# Shaping a nanobody against a bacterial ribosomal subunit interface protein

The starting design was a nanobody that laid its CDR3 loop along an exposed strand of its target, a bacterial ribosomal subunit interface protein, and reached across to the neighbouring helix. Every structure and outcome described here was predicted, and none came from a binding measurement.

Target sequence: MDIRIQSLKFNADQKLIDFIEKKLSKLSRYYDEIQRVEVVLSLLPDHENKNVRIRVDMPGNDLVVERHSIKFEDALVDCADVLKDILVKYKEKRKEI

Starting nanobody: QVQLQESGGGLVQAGGSLRLSCTTSGRTSSLKTMSWFRQAPGEEREFVGAINWYLGSTYYADSVKGRFTISRDNAKNTFYLQMNSLKTEDTAVYYCAAAKYAYFGLDVGYDYWGQGTQVTVSS

The predicted pose of the binder on its target:
């Protein structure tokens, strides 16, 4: 599973990059056909301005989640929780075929 | 609760344009995502595109990217799918769907669905 992390108009520190990779490496436990995970970190013009957008590439389908928070880590955790829930449901739906 | 109603489907010649509407009603404050899906006879339901309710960012399937545009009119509680350069492959029943979580691309985890509107593209 290939994880790619991009930060728009700023440099993410290595601790944040390591945190993201650790959290998202677990996604293959929920769905084993994930090809690539792309993470875009950005800053919004408001309070709670740390934005995380994640695209999960799968055969024939993509899944995108986006959250913002005061901290990138909190937004990332929220994204990961949504991805877990959705990937589990998607795996179960495919078993019924 | 939330109700979704599609309209604007019909018959159009290839290369033509059509605009679909999705009117929302009820308690929409908890919704994060509005998506368009389509299903042709004998096929699985396919993601078309989505819009983030708050940020307004959009996502499109590769098959429609550059031809379809999603927009909204908050005053009318309506989302639109503008379909340009239509192809016979675009023939399907089109659905709008809404979710409490901000995610796109899959047809699982959507809380509310419309009834669908038929789009037929003739050669």
């Amino acid at each position: 599973m290939d994880i790619r992390i991009q930060s728009l108009k700023f440099n993410a520190d290595q601790k944040l990059i390591d945190f993201i990779e650790k959290k998202l490496s677990k996604l293959s436990r929920y769905y084993d056909e994930i090809q690539r995970v792309e993470v875009v970190l950005s800053l919004l013009p408001d309070h709670e301005n740390k934005n995380v957008r994640i695209r999960v590439d799968m055969p024939g389908n993509d899944l995108v989640v986006e959250r913002h928070s005061i901290k990138f880590e909190d937004a990332l955790v929220d994204c990961a929780d949504v991805l877990k829930d959705i990937l589990v449901k998607y795996k179960e739906k495919r078993k019924e075929i | 609760q939330v109700q979704l109603q599609e309209s604007g489907g019909g018959l159009v010649q290839a290369g033509g344009s059509l605009r679909l509407s999705c009117t929302t009603s009820g308690r929409t404050s908890s919704l994060k995502t509005m998506s368009w899906f389509r299903q042709a006879p004998g096929e699985e339901r396919e993601f078309v595109g989505a819009i983030n309710w708050y940020l307004g960012s959009t996502y499109y399937a590769d098959s429609v990217k550059g031809r379809f545009t999603i927009s909204r009119d908050n005053a009318k509680n309506t989302f639109y799918l503008q379909m340009n350069s239509l192809k016979t492959e675009d023939t399907a029943v089109y659905y709008c769907a809404a979710a409490k979580y901000a995610y796109f691309g899959l047809d699982v985890g959507y809380d509310y669905w419309g009834q669908g509107t038929q789009v037929t593209v003739s050669s």

Residues are numbered sequentially along each chain, not by an antibody scheme. Binder A102 and F104 formed backbone hydrogen bonds with target E66 and V64, much as adjacent strands pair in a sheet. Binder Y101, Y103, L106 and V108 covered a largely hydrophobic surface that included target L63, V65, V82, I86 and Y90, while binder D107 made a salt bridge with target K93. From CDR2, L55 and S57 met target E66, and Y59 rested on target V64.

## Y54R/A102M

The first candidate, Y54R/A102M, had higher predicted affinity than the starting design. Binder M102 kept the backbone bond to target E66 and also packed against that residue, as its longer side chain allowed. Binder R54 grazed target H68, where tyrosine had made no stable contact, while binder L55 and S57 let go of target E66. The added packing may have helped, although neither replacement was tested alone. This candidate became the current lead.

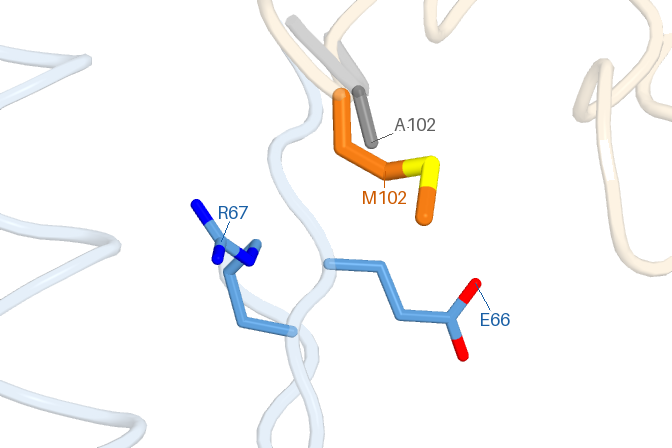
A102M beside target E66 and R67, with the old side chain in gray, the new one in orange and target residues in blue. Dashes in these pictures mark polar contacts in a single prediction; the text follows the consensus of the predictions, so the two can differ.

## Y101F/Y103M

With Y101F/Y103M, predicted affinity was lower than in the current lead. Binder F101 retained target V82 and added R67. At position 103, tyrosine had spanned target L63, V65 and I86, but methionine reached only I86, and binder L106 lost target M58. The modest gain at 101 perhaps failed to offset these losses, and the lead stood.

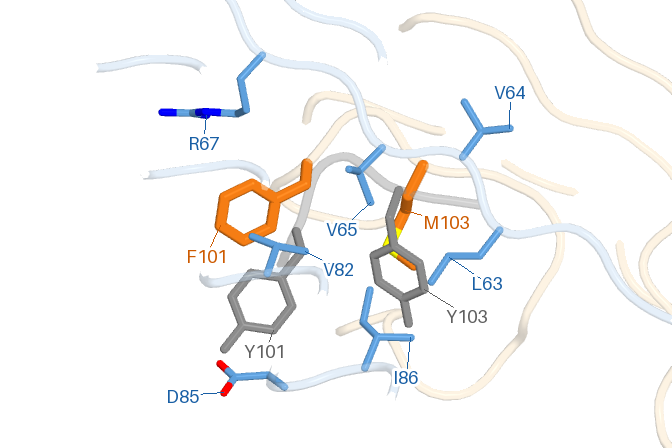
Y101F/Y103M among target L63, V65, R67, V82 and I86.

## W53L/Y101F/Y103M

The combination W53L/Y101F/Y103M also gave lower predicted affinity than the lead. The CDR3 contacts shifted as in the preceding candidate, and binder position 53 made no lasting contact with either side chain. Nearby, binder N52 gained a hydrogen bond to target E66, and binder R54 formed a salt bridge with target D46 and packed against H68. These gains were evidently insufficient, and the candidate was dropped.

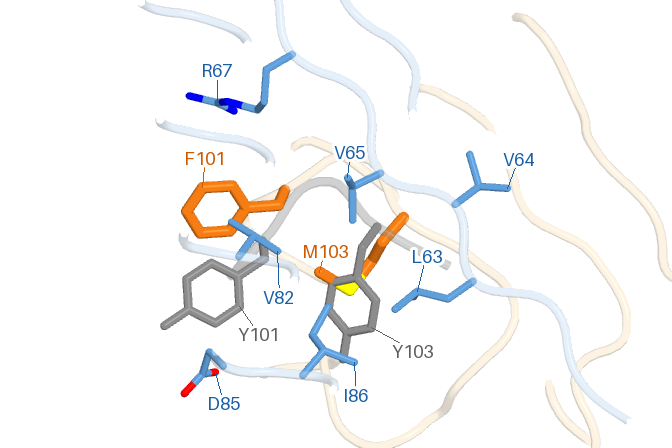
The Y101F/Y103M replacements near target L63, V65, R67 and I86.

## M102L/V108I/G109D

Predicted affinity fell with M102L/V108I/G109D, and the candidate could not be placed reliably on the target. In the lead, which was retained, binder V108 lay against target K89, Y90 and K93, and binder G109 brushed target I86 and K89. Aspartate may have been hard to accommodate so near a hydrophobic residue, but the altered shapes at 102 and 108 could also have mattered.

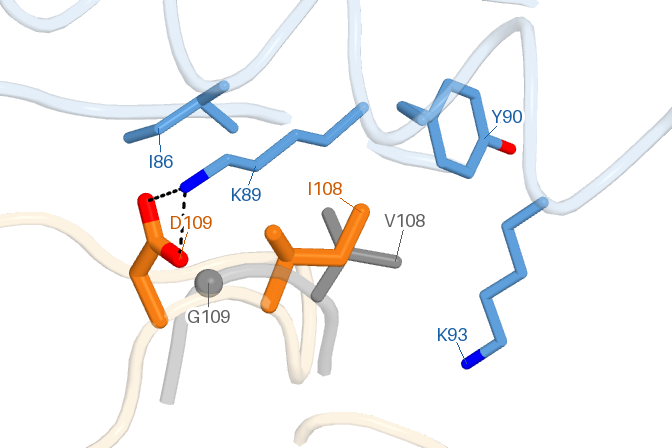
V108I/G109D next to target I86, K89, Y90 and K93.

## M102A/F104H/L106R

M102A/F104H/L106R made predicted affinity much lower and was discarded. No dependable binding arrangement emerged, so only the lead's contacts offered clues. There, binder L106 nestled among target M58, N61, L63 and Y90, a mostly nonpolar setting likely to disfavor arginine. The other replacements may have weakened packing on target E66 and V64.

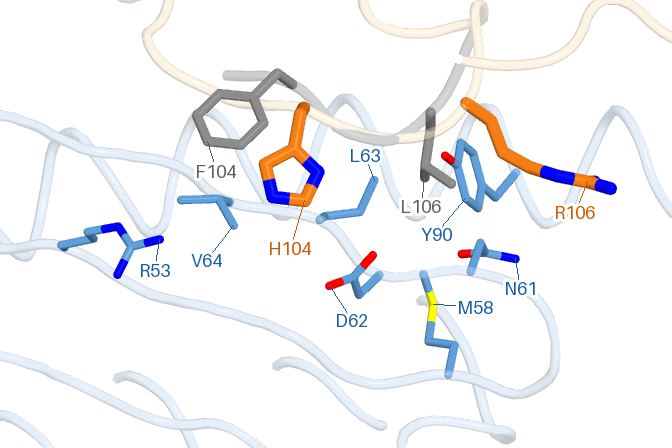
F104H/L106R with target M58, N61, L63, V64 and Y90.

## Y101D/V108S

For Y101D/V108S, predicted affinity was far below the lead's, and the modelled complex was uncertain. Binder Y101 had covered target V82, and binder V108 had leaned on target K89, Y90 and K93. Small polar side chains bury less surface and are costly to strip of water, so both holds on the helix plausibly suffered. Neither replacement was kept.

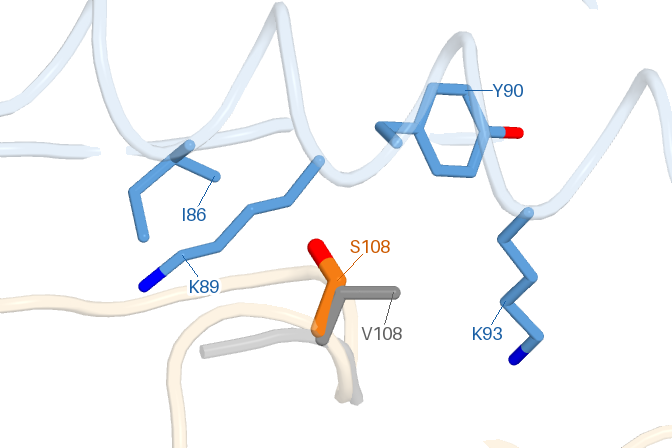
V108S laid onto the earlier design's pose, beside target I86, K89, Y90 and K93.

## G105E/L106H

A large drop in predicted affinity followed G105E/L106H, leaving the lead unchanged. The candidate had no trustworthy placement. Binder G105 had lain at the edge of target D62, so glutamate may have brought two negative charges together. Histidine at 106 also offered a more polar surface than leucine to target M58, L63 and Y90.

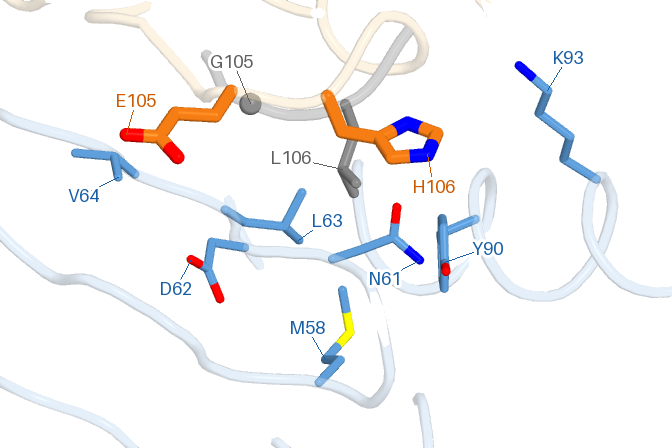
G105E/L106H near target M58, D62, L63 and Y90.

## V108T/G109D

The candidate V108T/G109D had much lower predicted affinity and was set aside, its contacts unresolved. Threonine resembles valine in shape but would present a hydroxyl where the lead packed against target Y90 and the flanking lysines. Both candidates containing G109D had lost ground, although both also altered binder V108, so the effects could not be separated.

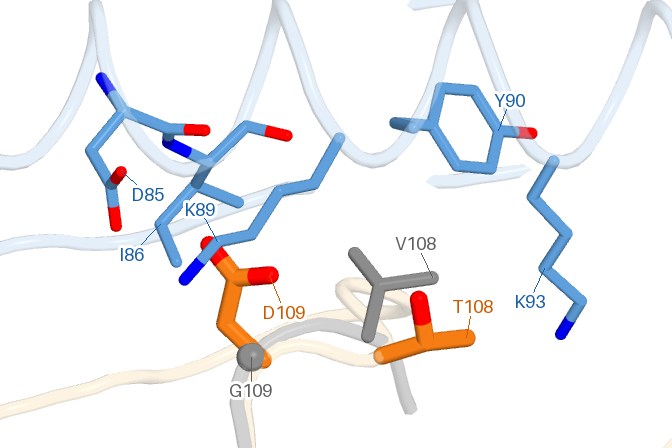
V108T/G109D superimposed on the earlier design's pose, with target D85, I86, K89, Y90 and K93.

## Y59R/Y103A/D107F

Y59R/Y103A/D107F lowered predicted affinity sharply and yielded no convincing complex. In the lead, binder Y59 rested on target R53, where another arginine might be repelled. Alanine at 103 would give up most of the packing on target L63, V65 and I86, and phenylalanine at 107 could not form the salt bridge to target K93. Any of these might have contributed, and none was adopted.

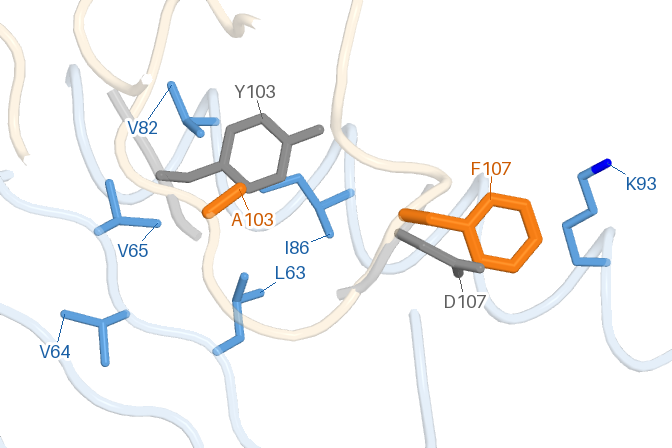
Y103A/D107F alongside target L63, V65, I86 and K93.

## L55N/Y59G/Y103V

Predicted affinity was lower for L55N/Y59G/Y103V, so the lead remained. How this candidate sat was unclear. Binder L55 had no persistent contact to lose, but glycine at 59 removed the ring that lay on target R53, and valine at 103 had less reach toward target L63, V65 and I86. Lost packing was a plausible cause.

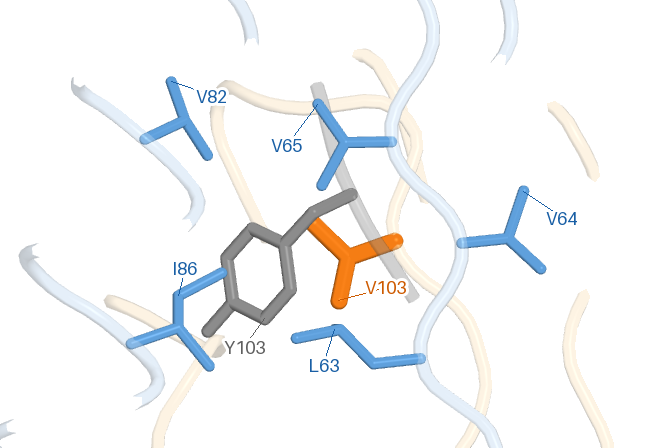
Y103V facing target L63, V65, V82 and I86.

## K32R/Y101F/Y103M

With K32R/Y101F/Y103M, predicted affinity was much higher, and the candidate became the current lead. Whereas binder Y101 had packed only on target V82, F101 settled between strand and helix against target V65, E66, R67, D78, C79 and V82. Lacking a hydroxyl may have made the ring easier to bury. Binder M103 touched target V65, and binder V108 gained target I86.

Y101F/Y103M alone had lowered predicted affinity, so K32R made the difference in this background. Its contacts did not explain why: lysine had made no stable contact, and binder R32 merely lay near target R67, a like charge.

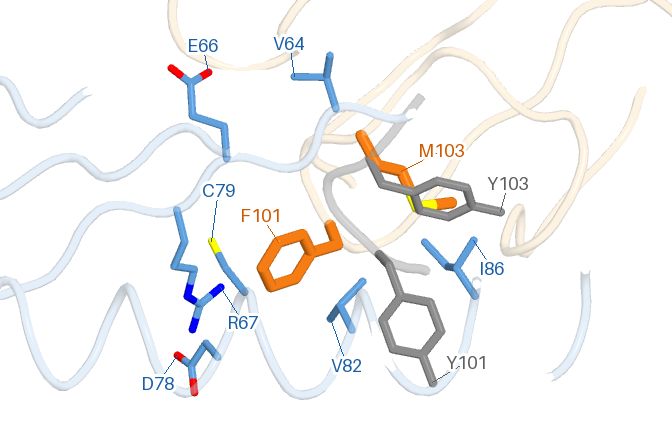
Y101F/Y103M among target E66, R67, D78, C79, V82 and I86.

## R54L/M103F/L106T

Against the new lead, R54L/M103F/L106T showed far lower predicted affinity and was rejected. Binder L54 lost arginine's salt bridge to target D46 and hydrogen bond to H68. The smaller T106 only skimmed the target patch that leucine had covered. Binder F103 reached target V65 and I86, but binder F101 lost target V65, D78 and C79, suggesting that the two rings may have competed for space.

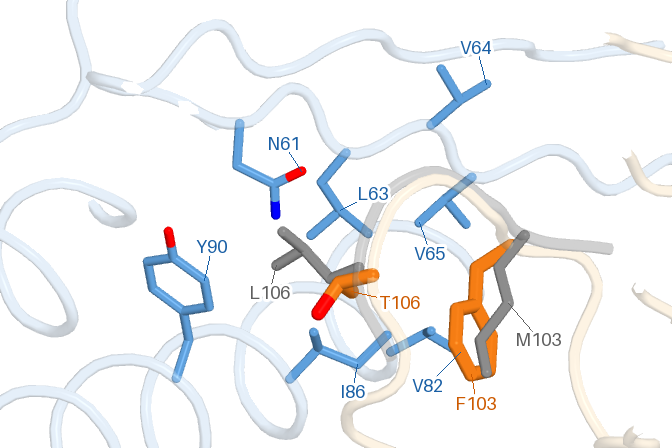
M103F/L106T with target N61, L63, V65, I86 and Y90.

## R54Y/F101M/V108F

Predicted affinity dropped steeply with R54Y/F101M/V108F, and the lead was kept. With no reliable model of the complex, the causes could only be inferred. Tyrosine at 54 lacked the charge to pair with target D46, methionine at 101 removed a well-seated ring, and phenylalanine at 108 may have been too bulky beside target I86, K89 and Y90.

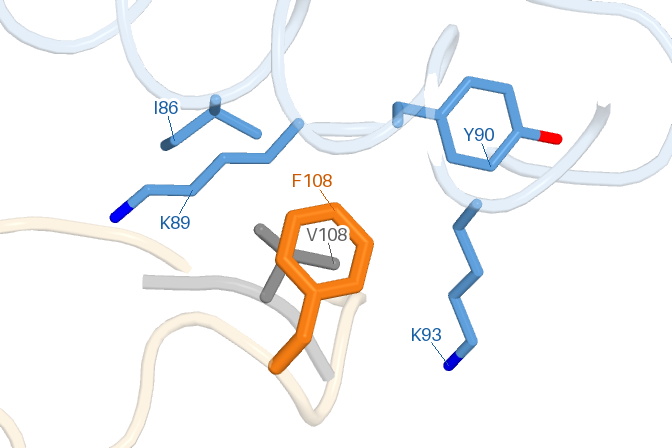
V108F beside target I86, K89, Y90 and K93.

## F101M/M102L

F101M/M102L likewise gave much lower predicted affinity, with no settled orientation, and went no further. Flexible methionine was perhaps a poor substitute for the flat ring of binder F101 between target V65 and V82. Branched leucine may also have fitted target E66 less well than binder M102 had. Each replacement had appeared in another unsuccessful candidate, but never alone.

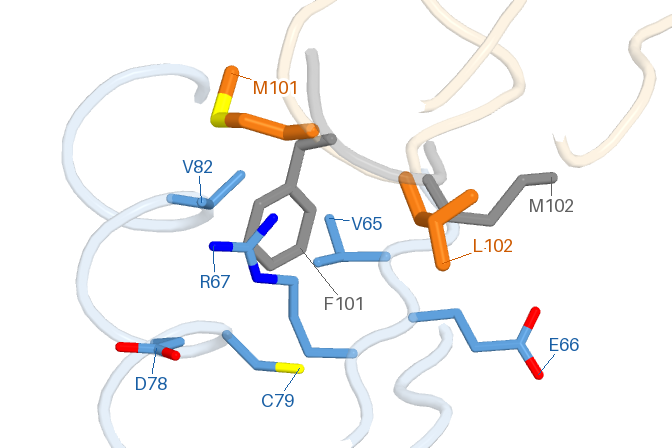
F101M/M102L near target V65, E66, R67, C79 and V82.

## R54L/F101Y/L106F

The replacements R54L/F101Y/L106F left predicted affinity far lower and were not carried forward. The new contacts could not be established. Leucine at 54 could not reproduce the polar bonds to target D46 and H68, and tyrosine at 101 returned a hydroxyl to a now closely packed site. A rigid ring at 106 might have crowded target M58, L63 and Y90.

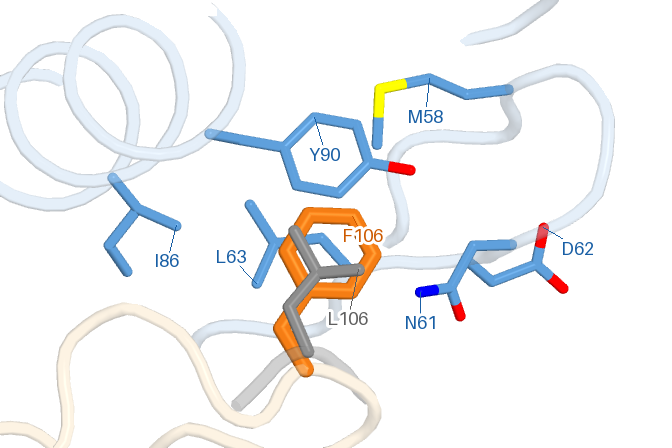
L106F among target M58, N61, L63 and Y90.

## L106M/D107Y

L106M/D107Y had lower predicted affinity and did not displace the lead. Binder M106 kept leucine's partners, target M58, N61, L63 and Y90. Binder Y107 packed on target K93 in place of the salt bridge, and binder M103 slipped off target V65. The missing charge pair was a likely cause, though it was not isolated.

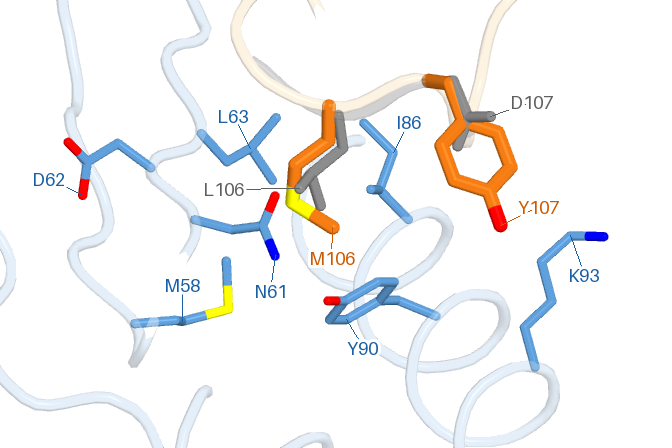
L106M/D107Y with target M58, N61, L63, Y90 and K93.

## M34L/W53L/F104Y

Predicted affinity rose with M34L/W53L/F104Y, which became the current lead. Binder Y104 preserved the backbone bond and packing with target V64, and added packing and a hydrogen bond with target R53. Tyrosine plausibly suited this spot because it combines a ring with a polar tip. Binder positions 34 and 53 made no stable target contact before or after, but indirect effects could not be excluded: binder N52 gained a hydrogen bond to target E66, while binder M103 lost target V65.

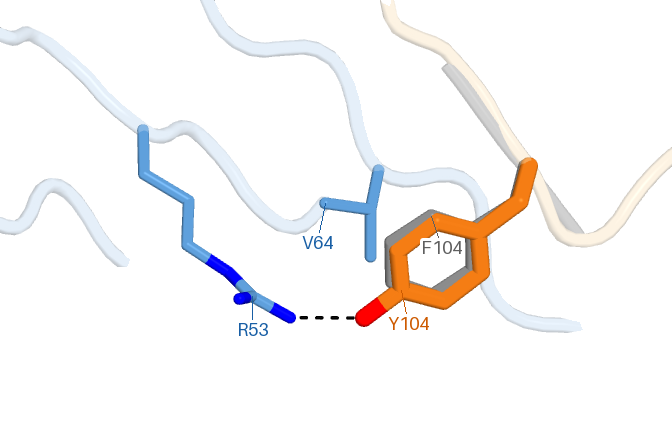
F104Y next to target R53 and V64.

## The design carrying K32R/M34L/W53L/Y54R/Y101F/A102M/Y103M/F104Y

This last lead was the best design overall, with much higher predicted affinity than the start and a confidently modelled interface.

Final nanobody: QVQLQESGGGLVQAGGSLRLSCTTSGRTSSLRTLSWFRQAPGEEREFVGAINLRLGSTYYADSVKGRFTISRDNAKNTFYLQMNSLKTEDTAVYYCAAAKFMMYGLDVGYDYWGQGTQVTVSS

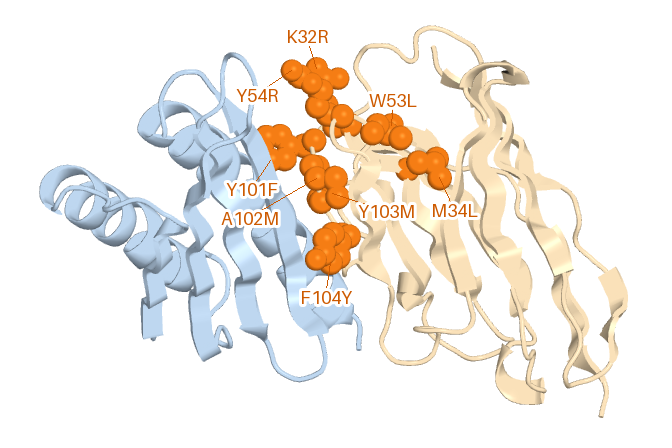
The whole final complex, with the target in pale blue, the binder in pale orange and side chains that differ from the start as orange spheres.

## What the predictions favored

The predictions favored a CDR3 paired with the target strand through backbone bonds from binder 102 and 104 to target E66 and V64. Methionine at 102 added packing, and tyrosine at 104 reached target R53. Around this pairing, the preferred side chains were hydrophobic: phenylalanine at 101 between strand and helix, leucine at 106 against target M58, L63 and Y90, and compact valine at 108 on the helix. Binder F101 and M103, the latter finally resting on target I86, were favored only together with R32.

Polar contacts completed the interface. Binder R54 paired with target D46 and H68, binder D107 with target K93, binder N52 with target E66, and binder Y59 with target R53.

The predictions disfavored candidates with polar or charged residues at binder 106 or 108, acids in place of G105 or G109, very small side chains at 103, loss of the ring at 101, or loss of the charge at 54 or 107. Because replacements came in groups, these patterns were firmer guides to combinations than to any single position.